# Substitutions in a nanobody against a Rab-GAP TBC domain

The target is the Rab-GAP TBC domain of human TBC domain-containing protein kinase-like protein.

Target sequence: DIPPLMRGLTWAALLGVEGAIHAKYDAIDKDTPIPTDRQIEVDIPRCHQYDELLSSPEGHAKFRRVLKAWVVSHPDLVYWQGLDSLCAPFLYLNFNNEALAYACMSAFIPKYLYNFFLKDNSHVIQEYLTVFSQMIAFHDPELSNHLNEIGFIPDLYAIPWFLTMFTHVFPLHKIFHLWDTLLLGN

Starting nanobody: EVQLLESGGGEVQPGGSLRLSCAASGFTVIGSNMSWYRQAPGKQREWVSIIAPFNLTLYAESVKGRFTISRDNAKNTLYLQMSSLRAEDTAVYYCARLRYFGDPRYVGAYDYWGQGTLVTVKP

Folding the sequences together gives this model.
């Protein structure tokens, strides 16, 4: 379990984030309008709206900049519904360091989402669900019991789970523990 | 403004095929979680299929193997290819965009709906 004050830097290290992150982030054009701006604006108010920090006007502005930076810097990919939820843990942990939040999100996506885009990903999905179930049961029995109580049916929930890596289902404090285990084991 | 416009419905004989279209504006289909629903006369809307970003797809058991959901990114259009049609497939078909992640079978999870297109499979 990663100490909360160290979590942001520890995740950055585990994701291999290094180098001139501020220079890279600052160089990305966040101001020129793009078609995806509207979709980002629609999605942000629905992301973690119960969290005072992330739902604040400042939080929304940071979300907008980080998500836009990602879209601009990855022209061969597309913004997808759920990317804001995926961004939320990185922005929360690095609220006053957008460049680090951006860098961590940018490293996380190819590492964990690539395998879900294979043509026959059913085996990959089942393997990930098994690993996450075992990690949750070992590290957070209350969360494991909650999943059982809500009628955990992987086939019905696999798509939103993997597009957001569970960030749409659980509050951030639960996500921090889950992702600690994910990042340490991989 | 977000709009969804279904087309392609019509009458078909049992065992026949139809392709439904849903033209979208105000957002991109490729980046969205998009579903087809249907509503037979006197019945509740029922989920048919979902396509998510990166071509992750799921189907209701009643249509699996007969229906294929797809999209055309250049036209920003969602499709439902229906084959081996049966009388119980007669319904108004709707496309919809998922508002917030959850079980795709729950109508309340969707924020944008089309007006529907009627498919009639003759007895």
């Amino acid at each position: 379990d990663i100490p909360p004050l160290m979590r942001g830097l520890t995740w950055a290290a585990l994701l291999g984030v290094e180098g001139a992150i501020h220079a890279k982030y600052d160089a990305i054009d966040k101001d020129t309008p793009i078609p995806t701006d509207r979709q980002i604006e629609v999605d942000i108010p629905r992301c973690h709206q119960y969290d005072e920090l992330l739902s604040s006007p400042e939080g929304h502005a940071k979300f907008r900049r980080v998500l836009k930076a990602w879209v601009v810097s990855h022209p061969d990919l597309v913004y997808w519904q759920g990317l804001d939820s995926l961004c939320a843990p990185f922005l929360y942990l690095n609220f006053n360091n957008e460049a680090l939040a951006y860098a961590c999100m940018s490293a996380f996506i190819p590492k964990y989402l690539y395998n879900f885009f294979l043509k026959d990903n059913s085996h990959v999905i089942q393997e990930y669900l098994t690993v996450f179930s075992q990690m949750i049961a070992f590290h957070d029995p209350e969360l494991s019991n909650h999943l059982n109580e809500i009628g955990f049916i992987p086939d019905l929930y696999a798509i939103p789970w993997f597009l957001t890596m569970f960030t749409h289902v659980f509050p951030l404090h639960k996500i921090f523990h889950l992702w600690d285990t994910l990042l340490l084991g991989n | 403004e977000v709009q969804l416009l279904e087309s392609g419905g019509g009458e078909v004989q049992p065992g026949g095929s139809l392709r439904l279209s849903c033209a979208a504006s105000g957002f991109t289909v490729i980046g969205s979680n998009m579903s087809w629903y249907r509503q037979a006369p006197g019945k509740q809307r029922e989920w048919v299929s979902i396509i998510a970003p990166f071509n992750l797809t799921l189907y209701a058991e009643s249509v699996k193997g007969r229906f294929t959901i797809s999209r055309d990114n250049a036209k920003n259009t969602l499709y439902l290819q229906m084959s081996s049609l049966r009388a119980e497939d007669t319904a108004v078909y709707y496309c919809a965009r998922l508002r917030y992640f959850g079980d795709p079978r729950y109508v309340g999870a969707y924020d944008y709906w089309g007006q529907g297109t009627l498919v009639t499979v003759k007895p």

All structures and changes in binding are computed predictions, not measurements.

## A52F+L56I+F101D

Problem: How does the starting nanobody respond to A52F+L56I in CDR2 with F101D in CDR3?

Solution: It ranks about the same, so the start is retained. Both CDR2 positions keep target I159, with F52 adding target P160 and I56 adding target F116 and I125. Binder D101 gives up broad hydrophobic packing and holds only target H168, possibly cancelling those gains.

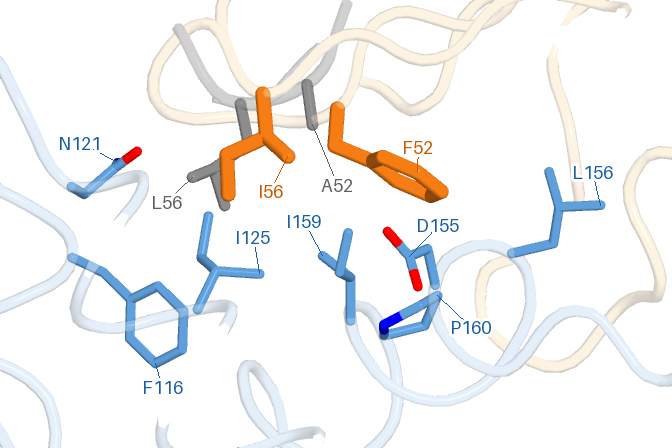
L56I+A52F near target F116, I125, I159 and P160, with old side chains gray, new ones orange and target residues blue. In every panel, a dashed line is a polar contact in that particular model; some don't hold up in repeat predictions, and the text doesn't count them.

## F101N

Problem: What does a small, polar side chain do in F101N?

Solution: Predicted binding is essentially unchanged. The phenylalanine lies against target Q81, G82, P160, L163, T164 and H168. Asparagine keeps only H168, but hydrogen bonding to it may compensate.

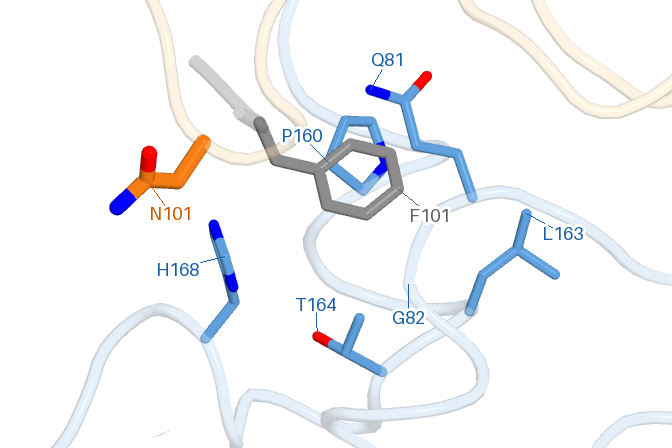
F101N beside target Q81, P160 and H168.

## F101Y

Problem: Does adding a hydroxyl through F101Y matter?

Solution: The variant ranks level with the start. Tyrosine still rests on target P160 and H168, exchanging its other packing for hydrogen bonds to target Q81 and H168.

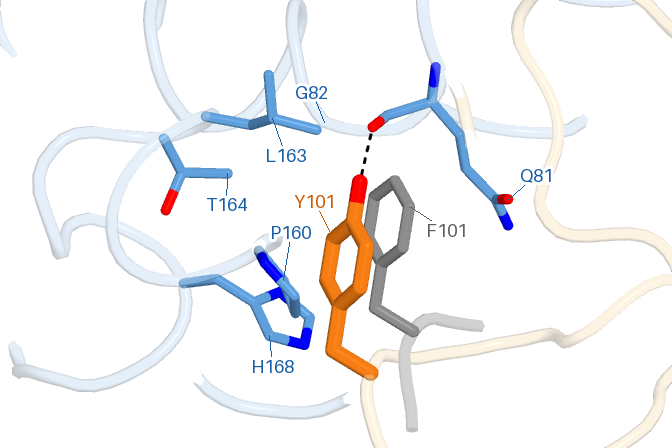
F101Y beside target Q81, P160 and H168.

## T28A+T57I+F101Y

Problem: What if F101Y comes with T28A in CDR1 and T57I in CDR2?

Solution: This variant ranks lower, and its placement is too uncertain to read contacts from. Alanine lacks the hydroxyl through which binder T28 bonds to target Q39, while binder T57 only grazed target I159. F101Y alone is neutral, implicating the other substitutions or the combination.

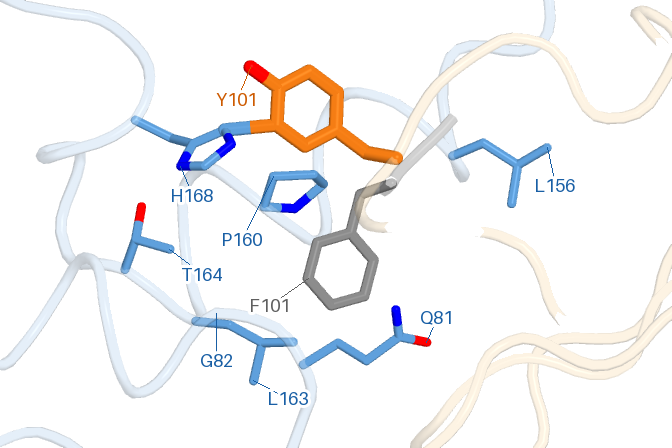
F101Y with target Q81, L156, P160 and H168.

## G31F+N33H+P53A

Problem: How does G31F+N33H in CDR1 fare alongside P53A in CDR2?

Solution: It comes out behind in the prediction, without a reliable binding position. Originally, binder G31 and N33 hydrogen-bond to target Q81, and binder P53 meets target W80 and L163. Added bulk or altered loop shape could disturb this arrangement.

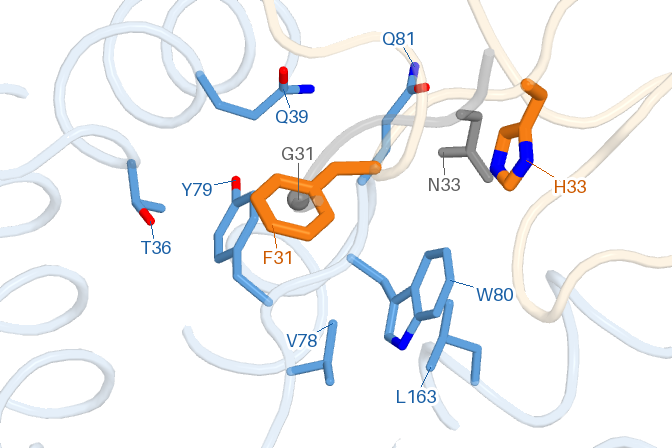
G31F+N33H near target Y79, W80 and Q81.

## N33T+F54R+L98T

Problem: What follows from N33T+F54R+L98T, which alters every CDR?

Solution: The modelled interface deteriorates, and the nanobody docks differently. Binder F54 covered target W80, F117 and L163, whereas R54 forms a salt bridge with target D155, suggesting that charge suits the hydrophobic patch poorly. Binder T33 also loses hydrogen bonding to target Q81, which binder T98 preserves through its backbone.

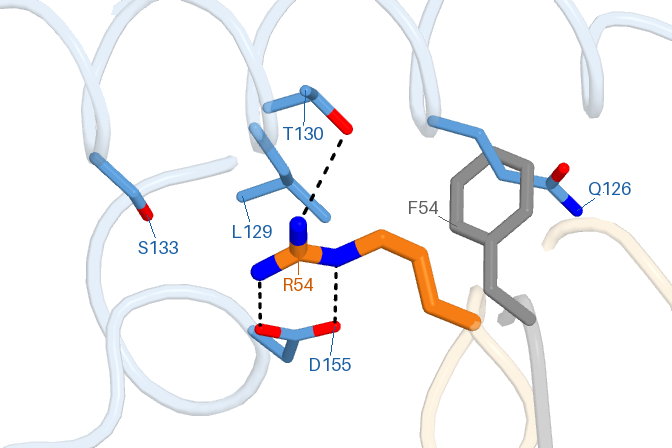
F54R near target Q126, T130 and D155, with the old binder laid onto the new pose.

## N33I+L58V+R99A

Problem: How do the aliphatic substitutions N33I+L58V+R99A, one per CDR, compare with the start?

Solution: They are expected to enhance affinity, and the variant becomes the best design so far. Binder I33 keeps its backbone bond to target Q81 and trades the side-chain bond for packing against target I159 and L163. Binder V58 touches target D155 and L156 instead of L156 and I159, while position 99 stays marginal. Covering hydrophobic surface may help, but no substitution is tested alone.

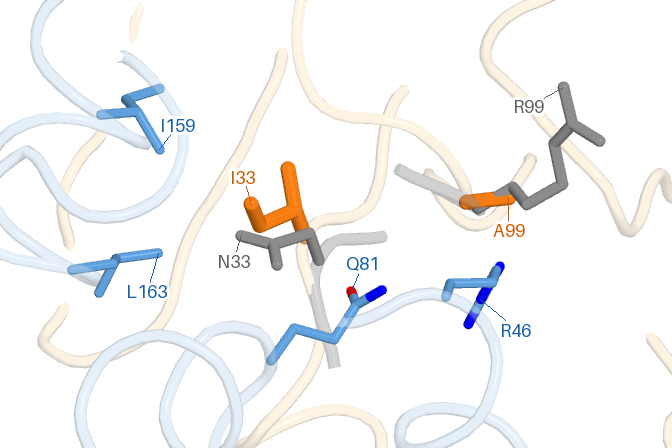
N33I+R99A with target R46, Q81, I159 and L163.

## A52V+R97Y+F101H

Problem: What happens when this new design takes A52V+R97Y+F101H?

Solution: It ranks far lower and cannot be placed with confidence. In CDR3, tyrosine cannot reproduce the salt bridge from binder R97 to target D43. That is a plausible cause, although binder positions 52 and 101, previously against target I159 and P160 respectively, may contribute.

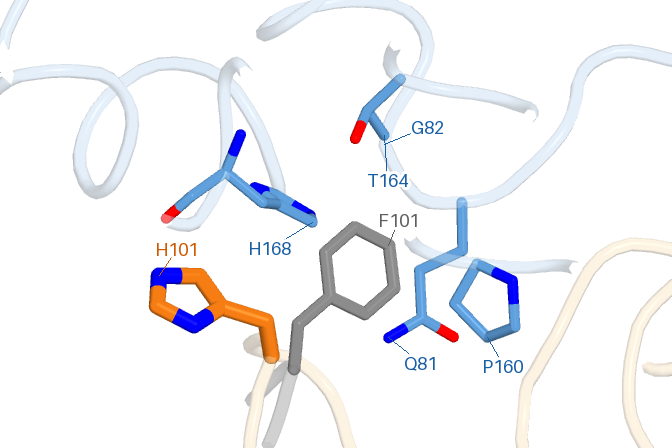
F101H near target G82, P160 and H168.

## T28I+I33L+F101Y

Problem: Where does T28I+I33L+F101Y rank?

Solution: It roughly ties with the best design so far and is set aside. Binder I28 swaps a side-chain bond to target Q39 for contact with target P35. Binder L33 loses target I159 and L163, while Y101 picks up L163 and hydrogen bonds to target Q81 and H168, perhaps balancing the loss.

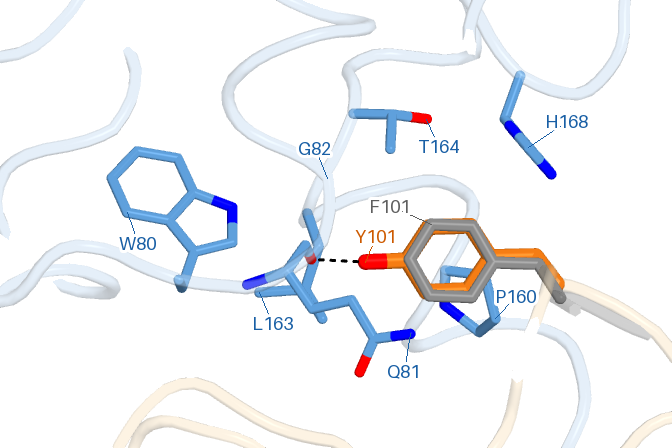
F101Y among target Q81, L163 and H168.

## T28Y

Problem: What does an aromatic ring do in CDR1, as T28Y?

Solution: The prediction hardly moves, and threonine stays. Tyrosine gives up hydrogen bonding to target Q39 and leans on target P35, apparently an even exchange.

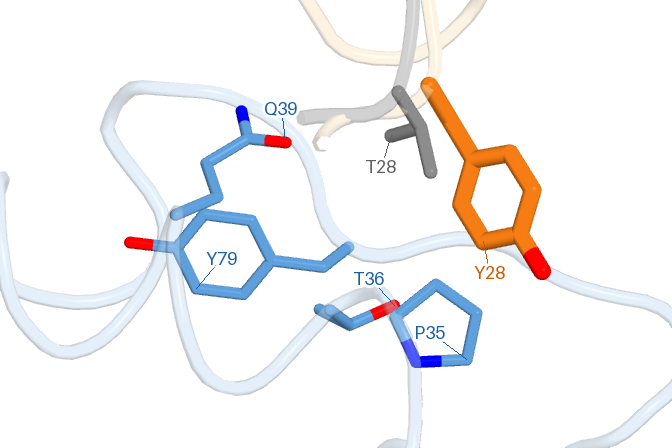
T28Y beside target P35 and Q39.

## A52F

Problem: How does A52F perform on its own?

Solution: The variant is a better predicted binder and is carried forward. Alanine touches target I159, while phenylalanine spans I159 and P160, probably filling this hydrophobic surface more fully even as binder I33 loses its packing. Binder P104 and R105 also gain contact with target Y157. Earlier, accompanying substitutions or the different background may have masked the benefit.

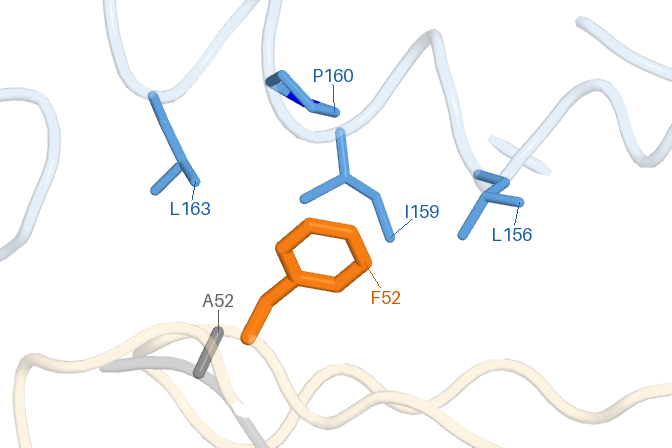
A52F beside target L156, I159 and P160.

## Y100V+F101D+D111A

Problem: What comes of reshaping CDR3 with Y100V+F101D+D111A?

Solution: The combination is expected to reduce affinity. Target R46 loses both its packing with binder Y100 and its salt bridge to binder D111. Binder D101 retains target H168 but releases G82, P160 and T164. These losses may add up.

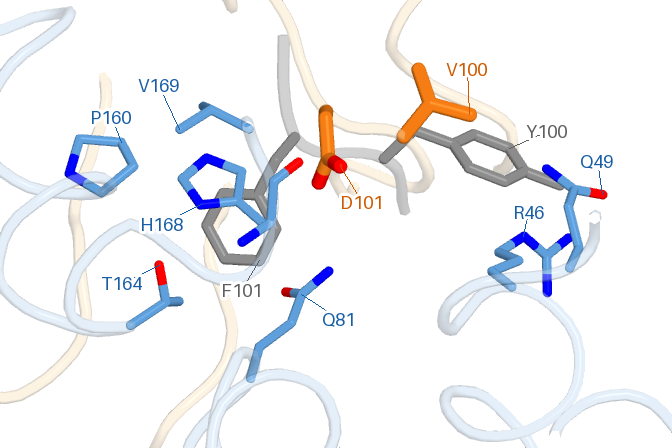
F101D+Y100V near target R46, P160 and H168.

## F52A+L56I+V58H

Problem: How does CDR2 respond to F52A+L56I+V58H?

Solution: The variant falls far behind in the prediction. Binder A52 scarcely reaches the target, I56 keeps target I159, and H58 leaves target L156 for D155 and I159. The nanobody shifts, breaking the salt bridge from its R97 to target D43. Removing the ring at 52 probably explains part of the drop.

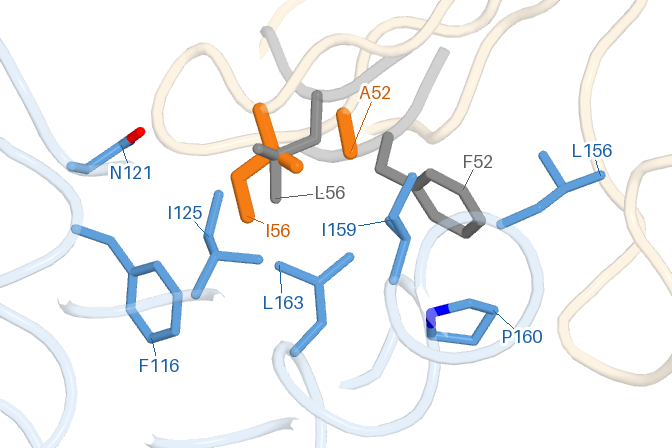
L56I+F52A near target F116, I159 and P160.

## G31I+S32N+Y112W

Problem: What is the effect of the larger side chains in G31I+S32N+Y112W?

Solution: The ranking holds steady, so none is kept. Binder I31 preserves glycine's backbone bond to target Q81 and adds packing against target Q39 and Y79. Binder position 32 remains peripheral, and W112 loses the tyrosine's contact with target V42, possibly offsetting the gain.

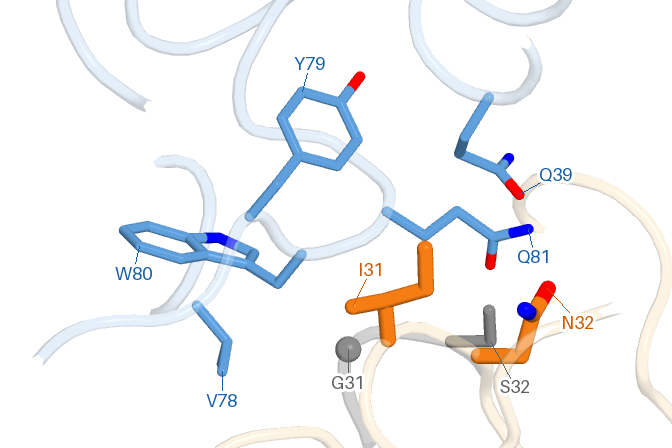
G31I+S32N near target Q39, Y79 and Q81.

## T28L+R105L+D111A

Problem: What happens when T28L+R105L+D111A replaces polar side chains in CDR1 and CDR3?

Solution: The modelled interface improves, giving a new best design so far. Binder L28 gains target P35 and bonds to target Q39 only through its backbone, while binder S32 gains a bond to Q39. Binder L105 keeps target L156 but drops hydrogen bonds to target G151 and Y157, and A111 forfeits the salt bridge to target R46. These contacts do not readily explain the improvement.

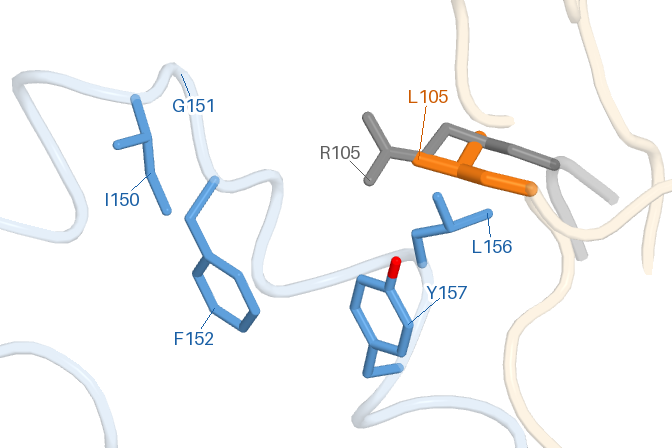
R105L beside target G151, L156 and Y157.

## F52Y

Problem: Does a hydroxyl on the CDR2 ring, F52Y, change the ranking?

Solution: Predicted binding is similar, and phenylalanine stays. Tyrosine still covers target I159 and P160, replacing packing against target L156 with a bond to its backbone. The shared ring seems to be what matters.

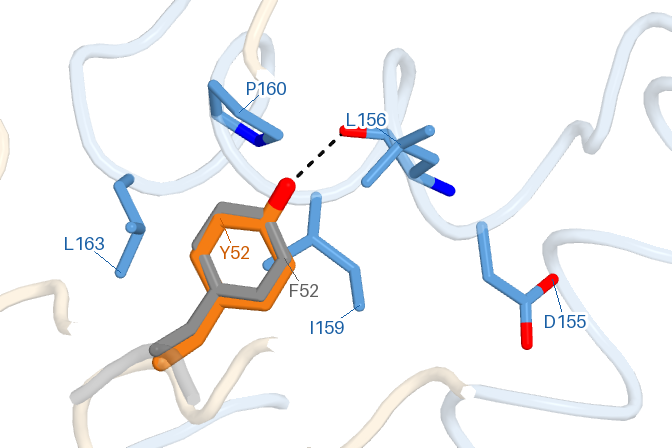
F52Y beside target L156, I159 and P160.

## T28L+N33I+A52F+L58V+R99A+R105L+D111A

The best design overall carries these substitutions and ranks far above the start, with moderate confidence in its predicted interface.

Final sequence: EVQLLESGGGEVQPGGSLRLSCAASGFLVIGSIMSWYRQAPGKQREWVSIIFPFNLTVYAESVKGRFTISRDNAKNTLYLQMSSLRAEDTAVYYCARLAYFGDPLYVGAYAYWGQGTLVTVKP

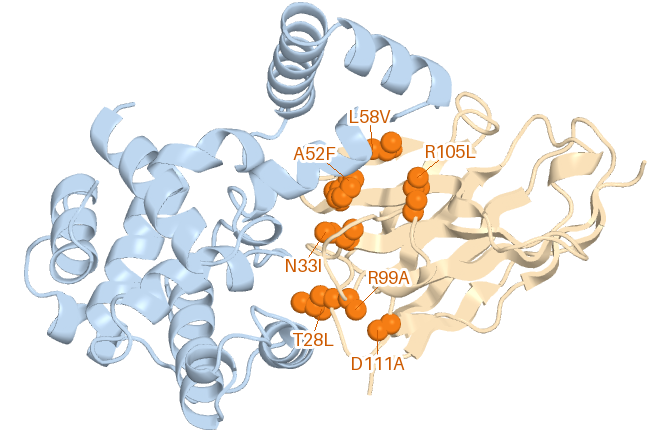
The whole final complex, with the target pale blue, the binder pale orange and side chains that differ from the start as orange spheres.

The predictions favor hydrophobic cover for target L156, I159 and P160. An aromatic ring at binder position 52 has the clearest support. Nearby, binder P53 and F54 cover target W80 and L163, and binder L56 meets target F116 and I125. Aliphatic residues at binder positions 28, 33, 58, 99, 105 and 111 are favored, though only as parts of combinations.

The favored design also keeps polar anchors: backbone hydrogen bonds from binder positions 31, 33 and 98 to target Q81, and the salt bridge from binder R97 to target D43. Binder position 101 is more tolerant, accepting phenylalanine, tyrosine or asparagine beside target H168.

Lower-ranked combinations suggest avoiding a small residue at binder position 52, a charge at 54, loss of R97, simultaneous changes at 31, 33 and 53, or removal of both rings at 100 and 101.